# Nanobody substitutions against the sulfur carrier protein ThiS

Target, bacterial ThiS: MMELTVNGKKQQFENVSNIIDLLNALEIQRDQVAVMVNGDVIRRADHPTTQLHDGDAVEIITIVGGGA

Starting nanobody: QVQLQESGGGLVQAGGSLRLSCAASRSLDNILMVNWYRQPPGMQRELVATILGGGKTNYADSVKGRFTISRDRARNTVYLQMNSLKPEDTGVYYCNALYLLPDGRSAREYWGQGTQVTVSS

Backbone model:
């Protein structure tokens, strides 16, 4: 059981260890967001290897206006 | 609205160098990241290099040590210096930028039109 602050709201998660796990738990498509952890922007390529820890602040930023 | 314009592409011999530019119509102060992608002939677009808003850079393994991404805030321009070019570097190079919106929860994605790079053997 891990507590994260996600977009300013404290939430409890079971079976979450990295950014991919968090996005899956929130049912968020990886290609639709940018992720920051404790103020640092995390490249999409680093999502699988970026460990999350109890008390981390995560900002999930929705990408809009893509394509053109 | 932000417009991105790539330039600097062309024909070059293997082993040569090119510098691509991505000129943005607005300040780079609110970016999350600027990316360079490339699309080789008949293949899907692939990420080449990233510069994050804080200045940290990352590269695809295939270009590490040969390509350098940088920015000039005064000119609202991001560069891709490409050295030791190989025929497999041939493709259309696209600039891509994510601008953080004022709500702090959204970012707008913009793409340039692309610039052709052709590396002859």
């Amino acid at each position: 059981m891990m507590e994260l602050t996600v977009n300013g709201k404290k939430q409890q998660f079971e079976n979450v260890s990295n950014i991919i796990d968090l996005l899956n738990a929130l049912e968020i498509q990886r290609d639709q967001v940018a992720v920051m952890v404790n103020g640092d922007v995390i490249r999409r390529a680093d999502h699988p290897t970026t460990q999350l820890h109890d008390g981390d602040a995560v900002e999930i930023i929705t990408i809009v206006g893509g394509g053109a | 609205q932000v417009q991105l314009q790539e330039s600097g592409g062309g024909l070059v011999q293997a082993g040569g160098s090119l510098r691509l530019s991505c000129a943005a119509s607005r300040s780079l102060d609110n970016i999350l990241m600027v990316n360079w992608y490339r699309q080789p002939p008949g293949m899907q677009r692939e990420l080449v290099a990233t510069i994050l808003g804080g200045g940290k850079t990352n590269y695809a393994d295939s270009v590490k040590g040969r390509f350098t991404i940088s920015r000039d805030r005064a000119r609202n321009t991001v560069y891709l210096q490409m050295n030791s070019l190989k025929p497999e570097d041939t493709g259309v190079y696209y600039c891509n930028a994510l601008y953080l919106l004022p709500d702090g929860r959204s970012a707008r994605e913009y793409w340039g039109q692309g610039t052709q790079v052709t590396v002859s053997s």

In the starting model, the nanobody's CDR3 runs along the C-terminal end of ThiS. Binder R105, A107 and E109 form backbone hydrogen bonds with target T62 and V64. Binder L32 of CDR1 and L100 of CDR3 lie against target I61, binder L98 and E109 against target I63, and binder R108 against target V64. Framework residue W111 meets the target's tail at G67 and A68. CDR2 covers a second patch, with binder L52 on target V41 and binder N58 hydrogen bonded to target R43.

All structures and outcomes here come from computer predictions, not from experiments. Residues are numbered sequentially along each chain, without an antibody numbering scheme. Each mutant is built on the running best and compared with it, and substitutions always refer to the binder.

## R108Y

R108Y leaves predicted affinity about where it was. The arginine in CDR3 rests on target V64, and the tyrosine keeps that contact while extending over target G65 and G66. Binder L52 picks up target M36 and binder Y110 picks up target G67, but the backbone hydrogen bond from binder E109 to target V64 disappears. A flat ring suits a glycine-rich stretch, yet the gains and the loss may simply cancel. The starting design remains the running best.

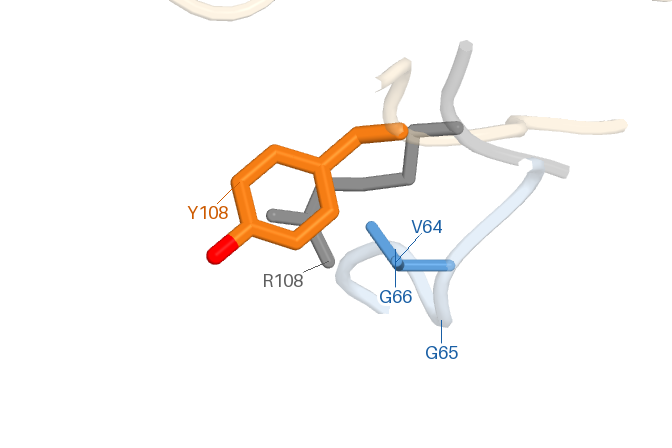
R108Y beside target V64, G65 and G66, with the old side chain in gray, the new one in orange and target residues in blue. Each close-up shows one of several predicted models, with close polar atoms joined by dashes; the text goes by what most predictions agree on, which may be fewer bonds.

## L100R

L100R is expected to enhance affinity. Leucine at this CDR3 position touches only target I61. Arginine still lies against I61, as its long aliphatic stem allows, and its charged tip forms a salt bridge with target E59 on the same strand. That added charge pair is the likely source of the gain, which comes even though binder E109 loses its contact with target I63 and its backbone bond to target V64. This mutant becomes the running best.

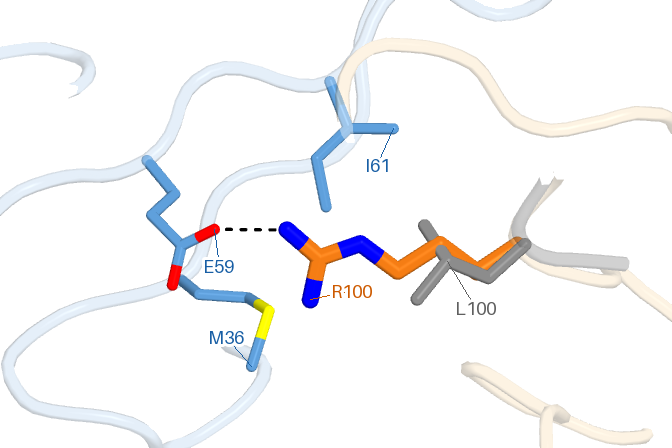
L100R with target M36, E59 and I61.

## L32P + L52I + A107N

With L32P + L52I + A107N, the modelled interface deteriorates sharply. In the running best, binder L32 sits against target V41 and I61, binder L52 against target V41, and binder A107 pairs its backbone with target T62 and V64. The mutant cannot be placed reliably on the target, so there are no new contacts to examine. Proline could distort CDR1, isoleucine branches closer to the backbone than leucine, and asparagine adds polar bulk where the chains meet closely. Any of these could be responsible, and none is kept.

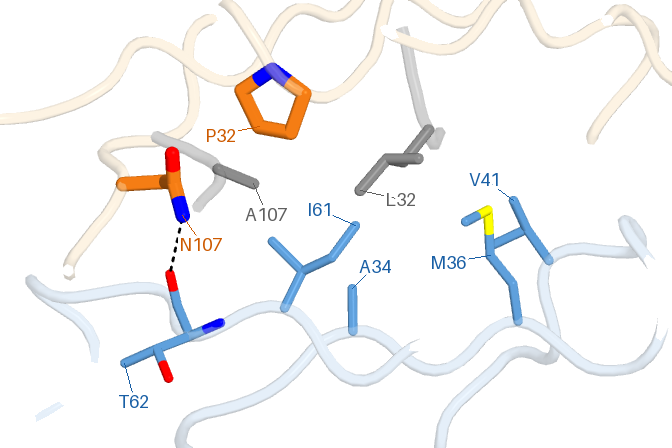
A107N and L32P with target A34, M36, V41, I61 and T62.

## R108E

R108E is predicted to impair binding. Glutamate touches target V64 just as arginine does. Elsewhere, binder E109 regains its contacts with target I63 and V64 and binder L52 reaches target M36, while binder L32 leaves target V41 and binder N58 no longer lies against target R43.

This exchange does not clearly explain the result. ThiS has more acidic than basic residues, so a negative charge here may be unfavorable. The earlier tolerance of neutral tyrosine suggests that a positive charge is not itself required. R108 stays.

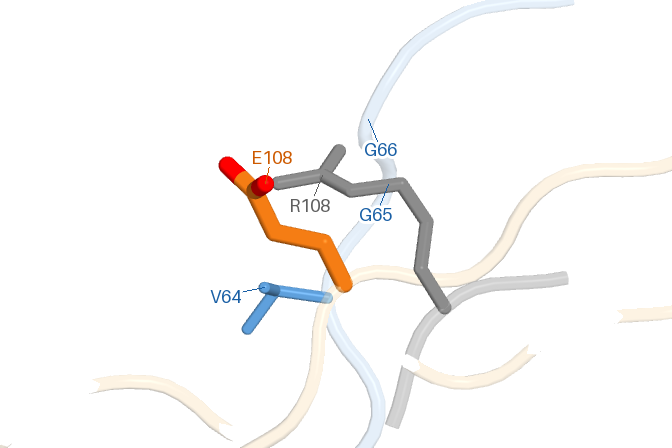
R108E with target V64, G65 and G66.

## N58D + R105E + A107W

The mutant N58D + R105E + A107W is much less likely to bind, by the model. The original N58 in CDR2 hydrogen bonds to target R43, while binder R105 and A107 provide the backbone pairing with target T62 and V64. No dependable binding geometry emerges for the mutant. Tryptophan may be too large for the paired stretch, and the new carboxylates make the binder more negative against an acidic target. These effects cannot be separated, and the running best is unchanged.

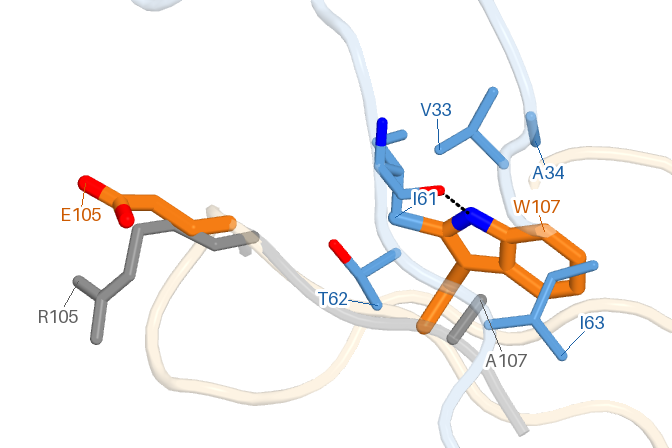
A107W and R105E with target V33, A34, I61, T62 and I63.

## L32Y + L52Y + R108L

L32Y + L52Y + R108L is expected to reduce affinity greatly. The two leucines cover target V41, with binder L32 also on target I61, and binder R108 covers target V64. After the substitutions, the model finds no convincing arrangement of the complex. Rigid tyrosine rings might crowd a patch that leucines fit, but a contribution from R108L cannot be excluded. All three are dropped.

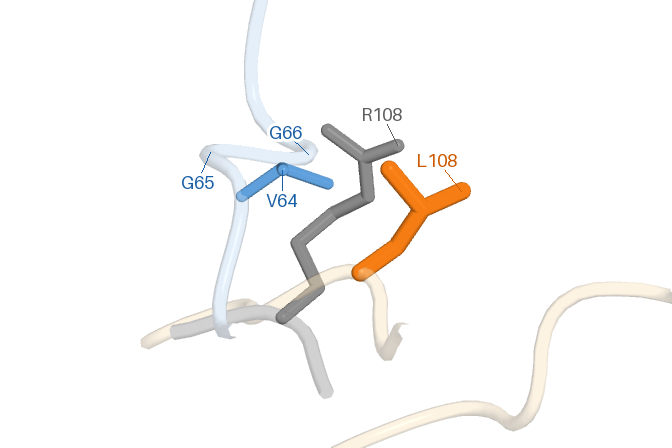
R108L with target V64, G65 and G66.

## N58D + R100G + R108P

For N58D + R100G + R108P, predicted binding falls a long way. Aspartate at 58 turns the hydrogen bond with target R43 into a salt bridge, and proline at 108 still touches target V64. Glycine at 100, however, gives up both target E59 and I61. Binder L52 and T57 gain contacts with target R43 and binder E109 with target I63, while binder L32 loses target V41.

Removing the arginine is a plausible cause, and proline may also strain CDR3 beside its backbone pairing. A new salt bridge evidently does not guarantee a better design overall. The mutant is set aside.

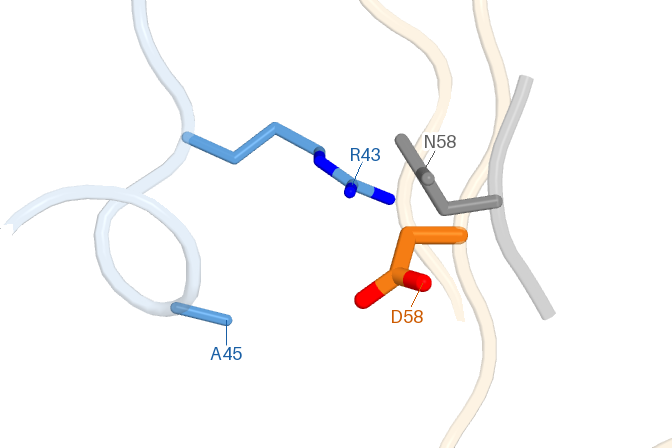
N58D with target R43 and A45.

## L98V

L98V makes the nanobody less likely to bind in the model. Leucine in CDR3 reaches target I63, whereas valine, one carbon shorter, has no consistent contact with the target. No other contacts change, which suggests that this position needs enough length to meet the isoleucine and that hydrophobic character alone is insufficient. L98 is retained.

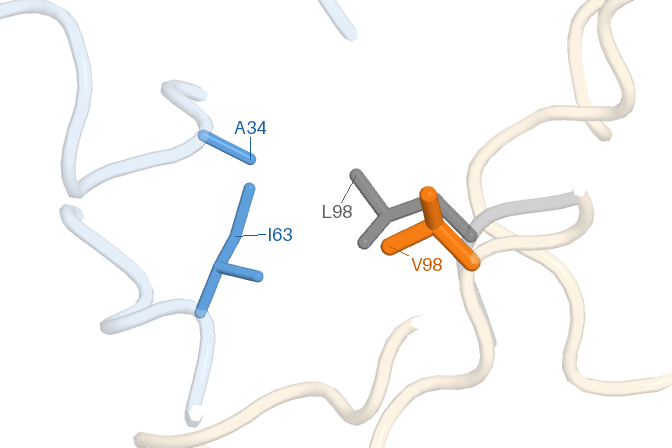
L98V with target A34 and I63.

## N58L + R100G + R105Y

The modelled interface deteriorates with N58L + R100G + R105Y. Leucine at 58 stays against target R43 but cannot hydrogen bond to it, although binder T50 now does. Tyrosine at 105 preserves the backbone bond to target T62 and touches target N7. Glycine at 100 again loses target E59 and I61.

Both mutants containing R100G fare worse, which fits an important role for the arginine, though neither tests that substitution alone. The running best still carries only L100R.

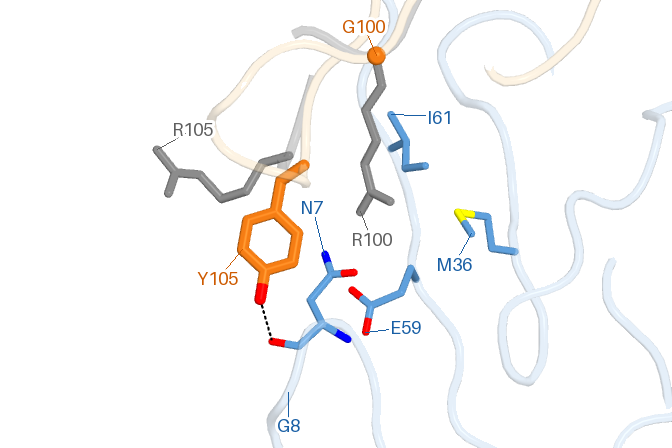
R105Y and R100G with target N7, G8, M36, E59 and I61.

## E109R

E109R is predicted to improve binding. In the running best, this CDR3 glutamate has no lasting contact with the target, and the arginine only grazes target I63 and V64. Such light contact does little to explain the gain. Replacing a negative charge with a positive one near an acidic protein may help at longer range, consistent with the opposite outcome for R108E next door. E109R joins L100R in the running best.

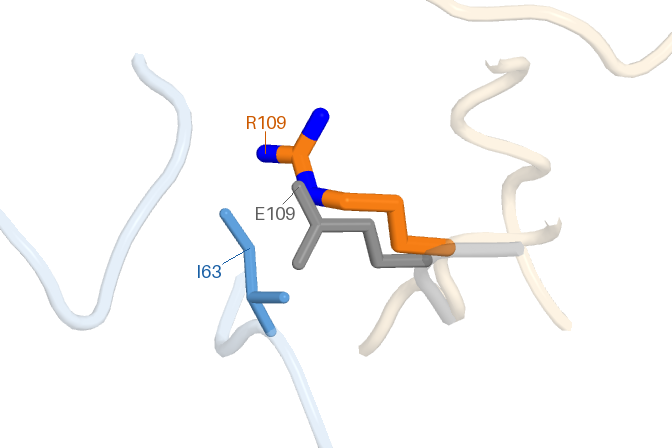
E109R with target I63.

## S106L

S106L has no clear effect on expected affinity. Serine at this CDR3 position brushes target I61, T62 and V64, and leucine settles more firmly against T62 and V64. The extra nonpolar contact brings no evident benefit, perhaps because the neighboring backbone bonds already hold this stretch in place. S106 stays.

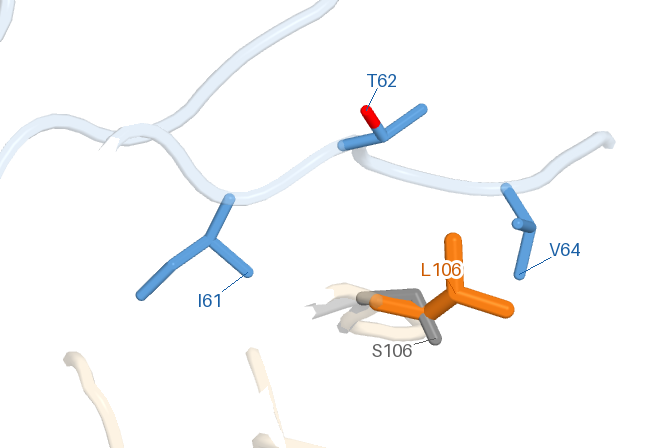
S106L with target I61, T62 and V64.

## R105T

With R105T, the modelled interface is essentially unchanged. In the running best, the arginine side chain touches target N7 and its backbone bonds to target T62. Threonine loses the N7 contact and keeps the bond. The position therefore appears to contribute mainly through its main chain, and not every positive charge on CDR3 matters. The substitution is not carried forward.

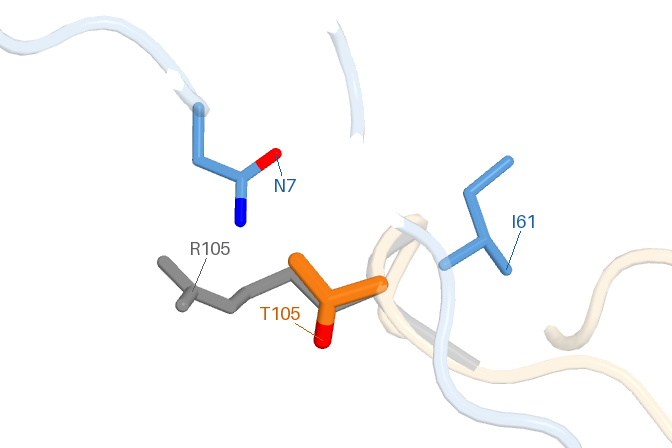
R105T with target N7 and I61.

## G53S + G54N + N58F

The modelled interface improves with G53S + G54N + N58F, all in CDR2. Neither glycine makes a stable target contact, while the new S53 lightly touches target V41 and the new N54 lightly touches target D40. Phenylalanine at 58 gives up the hydrogen bond to target R43 but remains against its side chain.

An aromatic face can interact favorably with arginine's flat, charged end, and replacing glycines may stiffen the loop. This mutant alone cannot divide the credit among the substitutions. All three enter the running best.

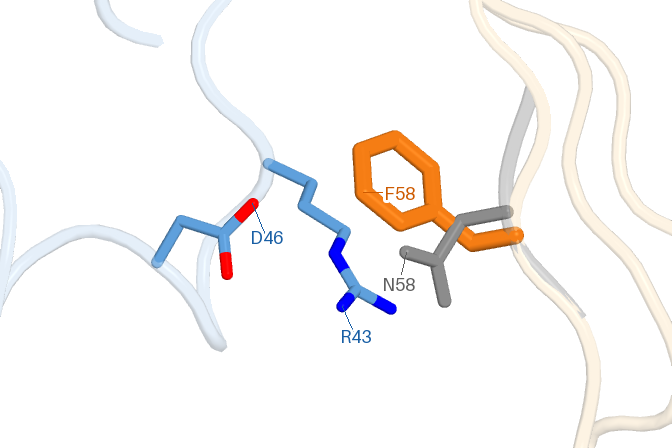
N58F with target R43 and D46.

## L52F

L52F is predicted to impair binding severely. Leucine in CDR2 touches target V41, and phenylalanine touches both V41 and R43, while binder K56 gains a salt bridge with target D40. These added contacts do not account for the decline. One possibility is that the larger ring fits only by shifting CDR2 into a less favorable position. The earlier mutant containing L52Y is compatible with that idea, although it has other changes too. L52 is kept.

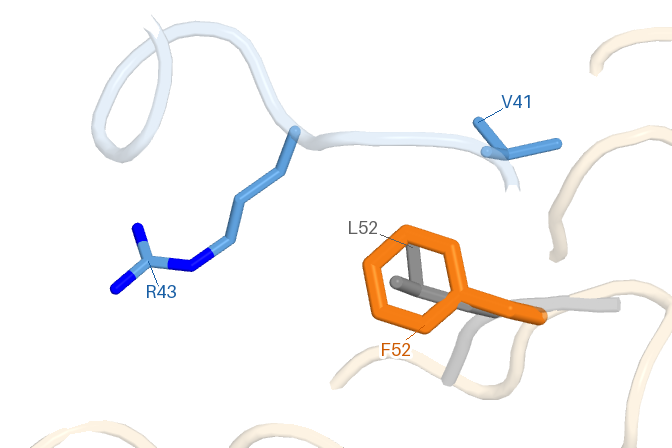
L52F with target V41 and R43.

## F58W

F58W is about as likely to bind as the running best, by the model. Tryptophan lies against target R43 as phenylalanine does, and binder L52 now also touches R43. The position seems to have room for a larger ring but to gain nothing from it, so F58 remains.

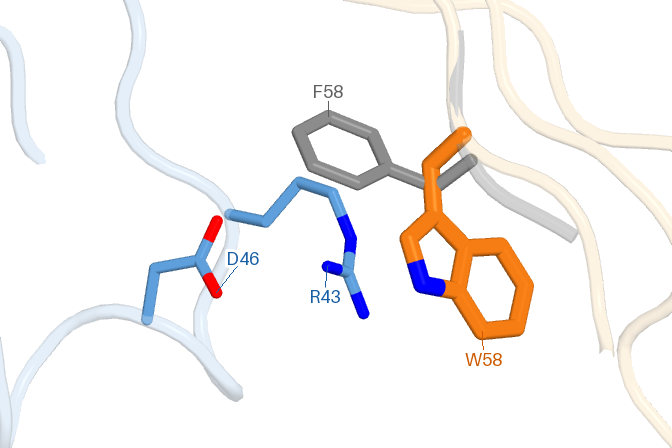
F58W with target R43 and D46.

## F58I

F58I is expected to reduce affinity. Isoleucine still contacts target R43, so the difference probably lies in the nature of the contact. A branched aliphatic side chain offers neither a flat face nor the ring electrons that attract a cation. This single substitution supports a preference for an aromatic residue at 58, and the running best keeps phenylalanine.

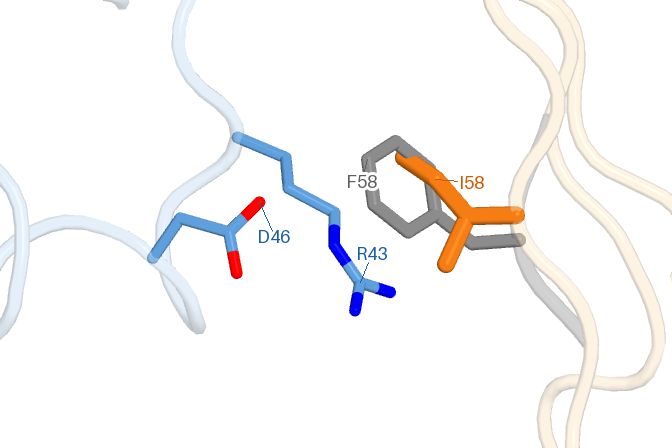
F58I with target R43 and D46.

## F58Y

F58Y neither raises nor lowers predicted affinity appreciably. Tyrosine keeps the ring against target R43 and adds a hydrogen bond to D46 in a target helix. The bond may be worth little because exposed polar groups can bond to water just as well. The similar outcomes for phenylalanine, tryptophan and tyrosine point to the ring as the useful feature. F58 stays in place.

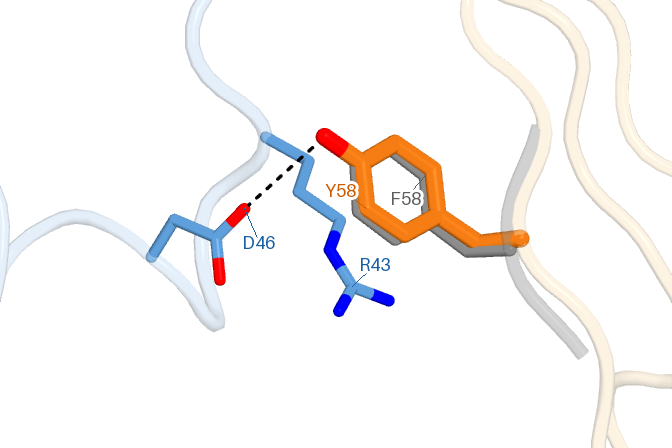
F58Y with target R43 and D46.

## The resulting design

The best design overall carries G53S + G54N + N58F + L100R + E109R. It is predicted to bind much better than the starting nanobody, and its interface is modelled with confidence.

Final nanobody: QVQLQESGGGLVQAGGSLRLSCAASRSLDNILMVNWYRQPPGMQRELVATILSNGKTFYADSVKGRFTISRDRARNTVYLQMNSLKPEDTGVYYCNALYRLPDGRSARRYWGQGTQVTVSS

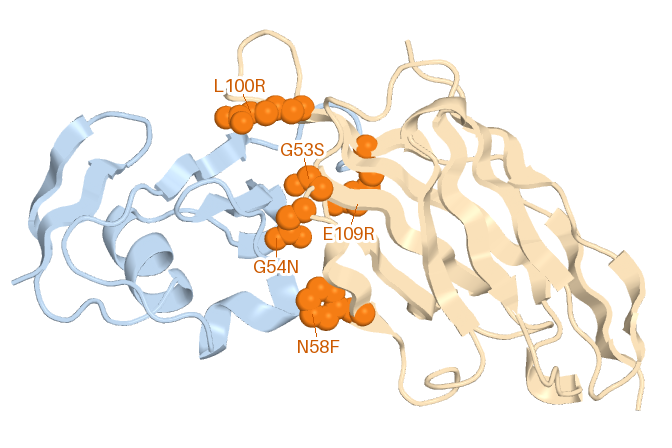
The whole final complex, with the target in pale blue, the binder in pale orange and the side chains that differ from the start as orange spheres.

## What ThiS wants from a binder

The predictions favor a CDR3 that pairs its backbone with target T62 and V64 through binder positions 105 and 107. Side chains along this stretch have some freedom, since threonine at 105, leucine at 106 and tyrosine at 108 are each tolerated. Alanine at 107 is the cautious choice, as its replacements appear only in combinations that fare very poorly.

Around this pairing, the model favors leucines at binder 32, 52 and 98 to cover target V41, I61 and I63, with direct evidence for 52 and 98. Position 100 does best with arginine, which spans target I61 and E59. Position 58 prefers an aromatic ring against target R43, and position 109 prefers arginine to glutamate.

The predictions argue against shortening L98, enlarging L52 to phenylalanine, replacing the ring at 58 with isoleucine, or placing glutamate at 108 or 109. Glycine at 100 also looks unfavorable, though it is seen only in combinations. Extra contacts alone are a poor guide on this target, because several mutants gain them with no improvement in predicted binding.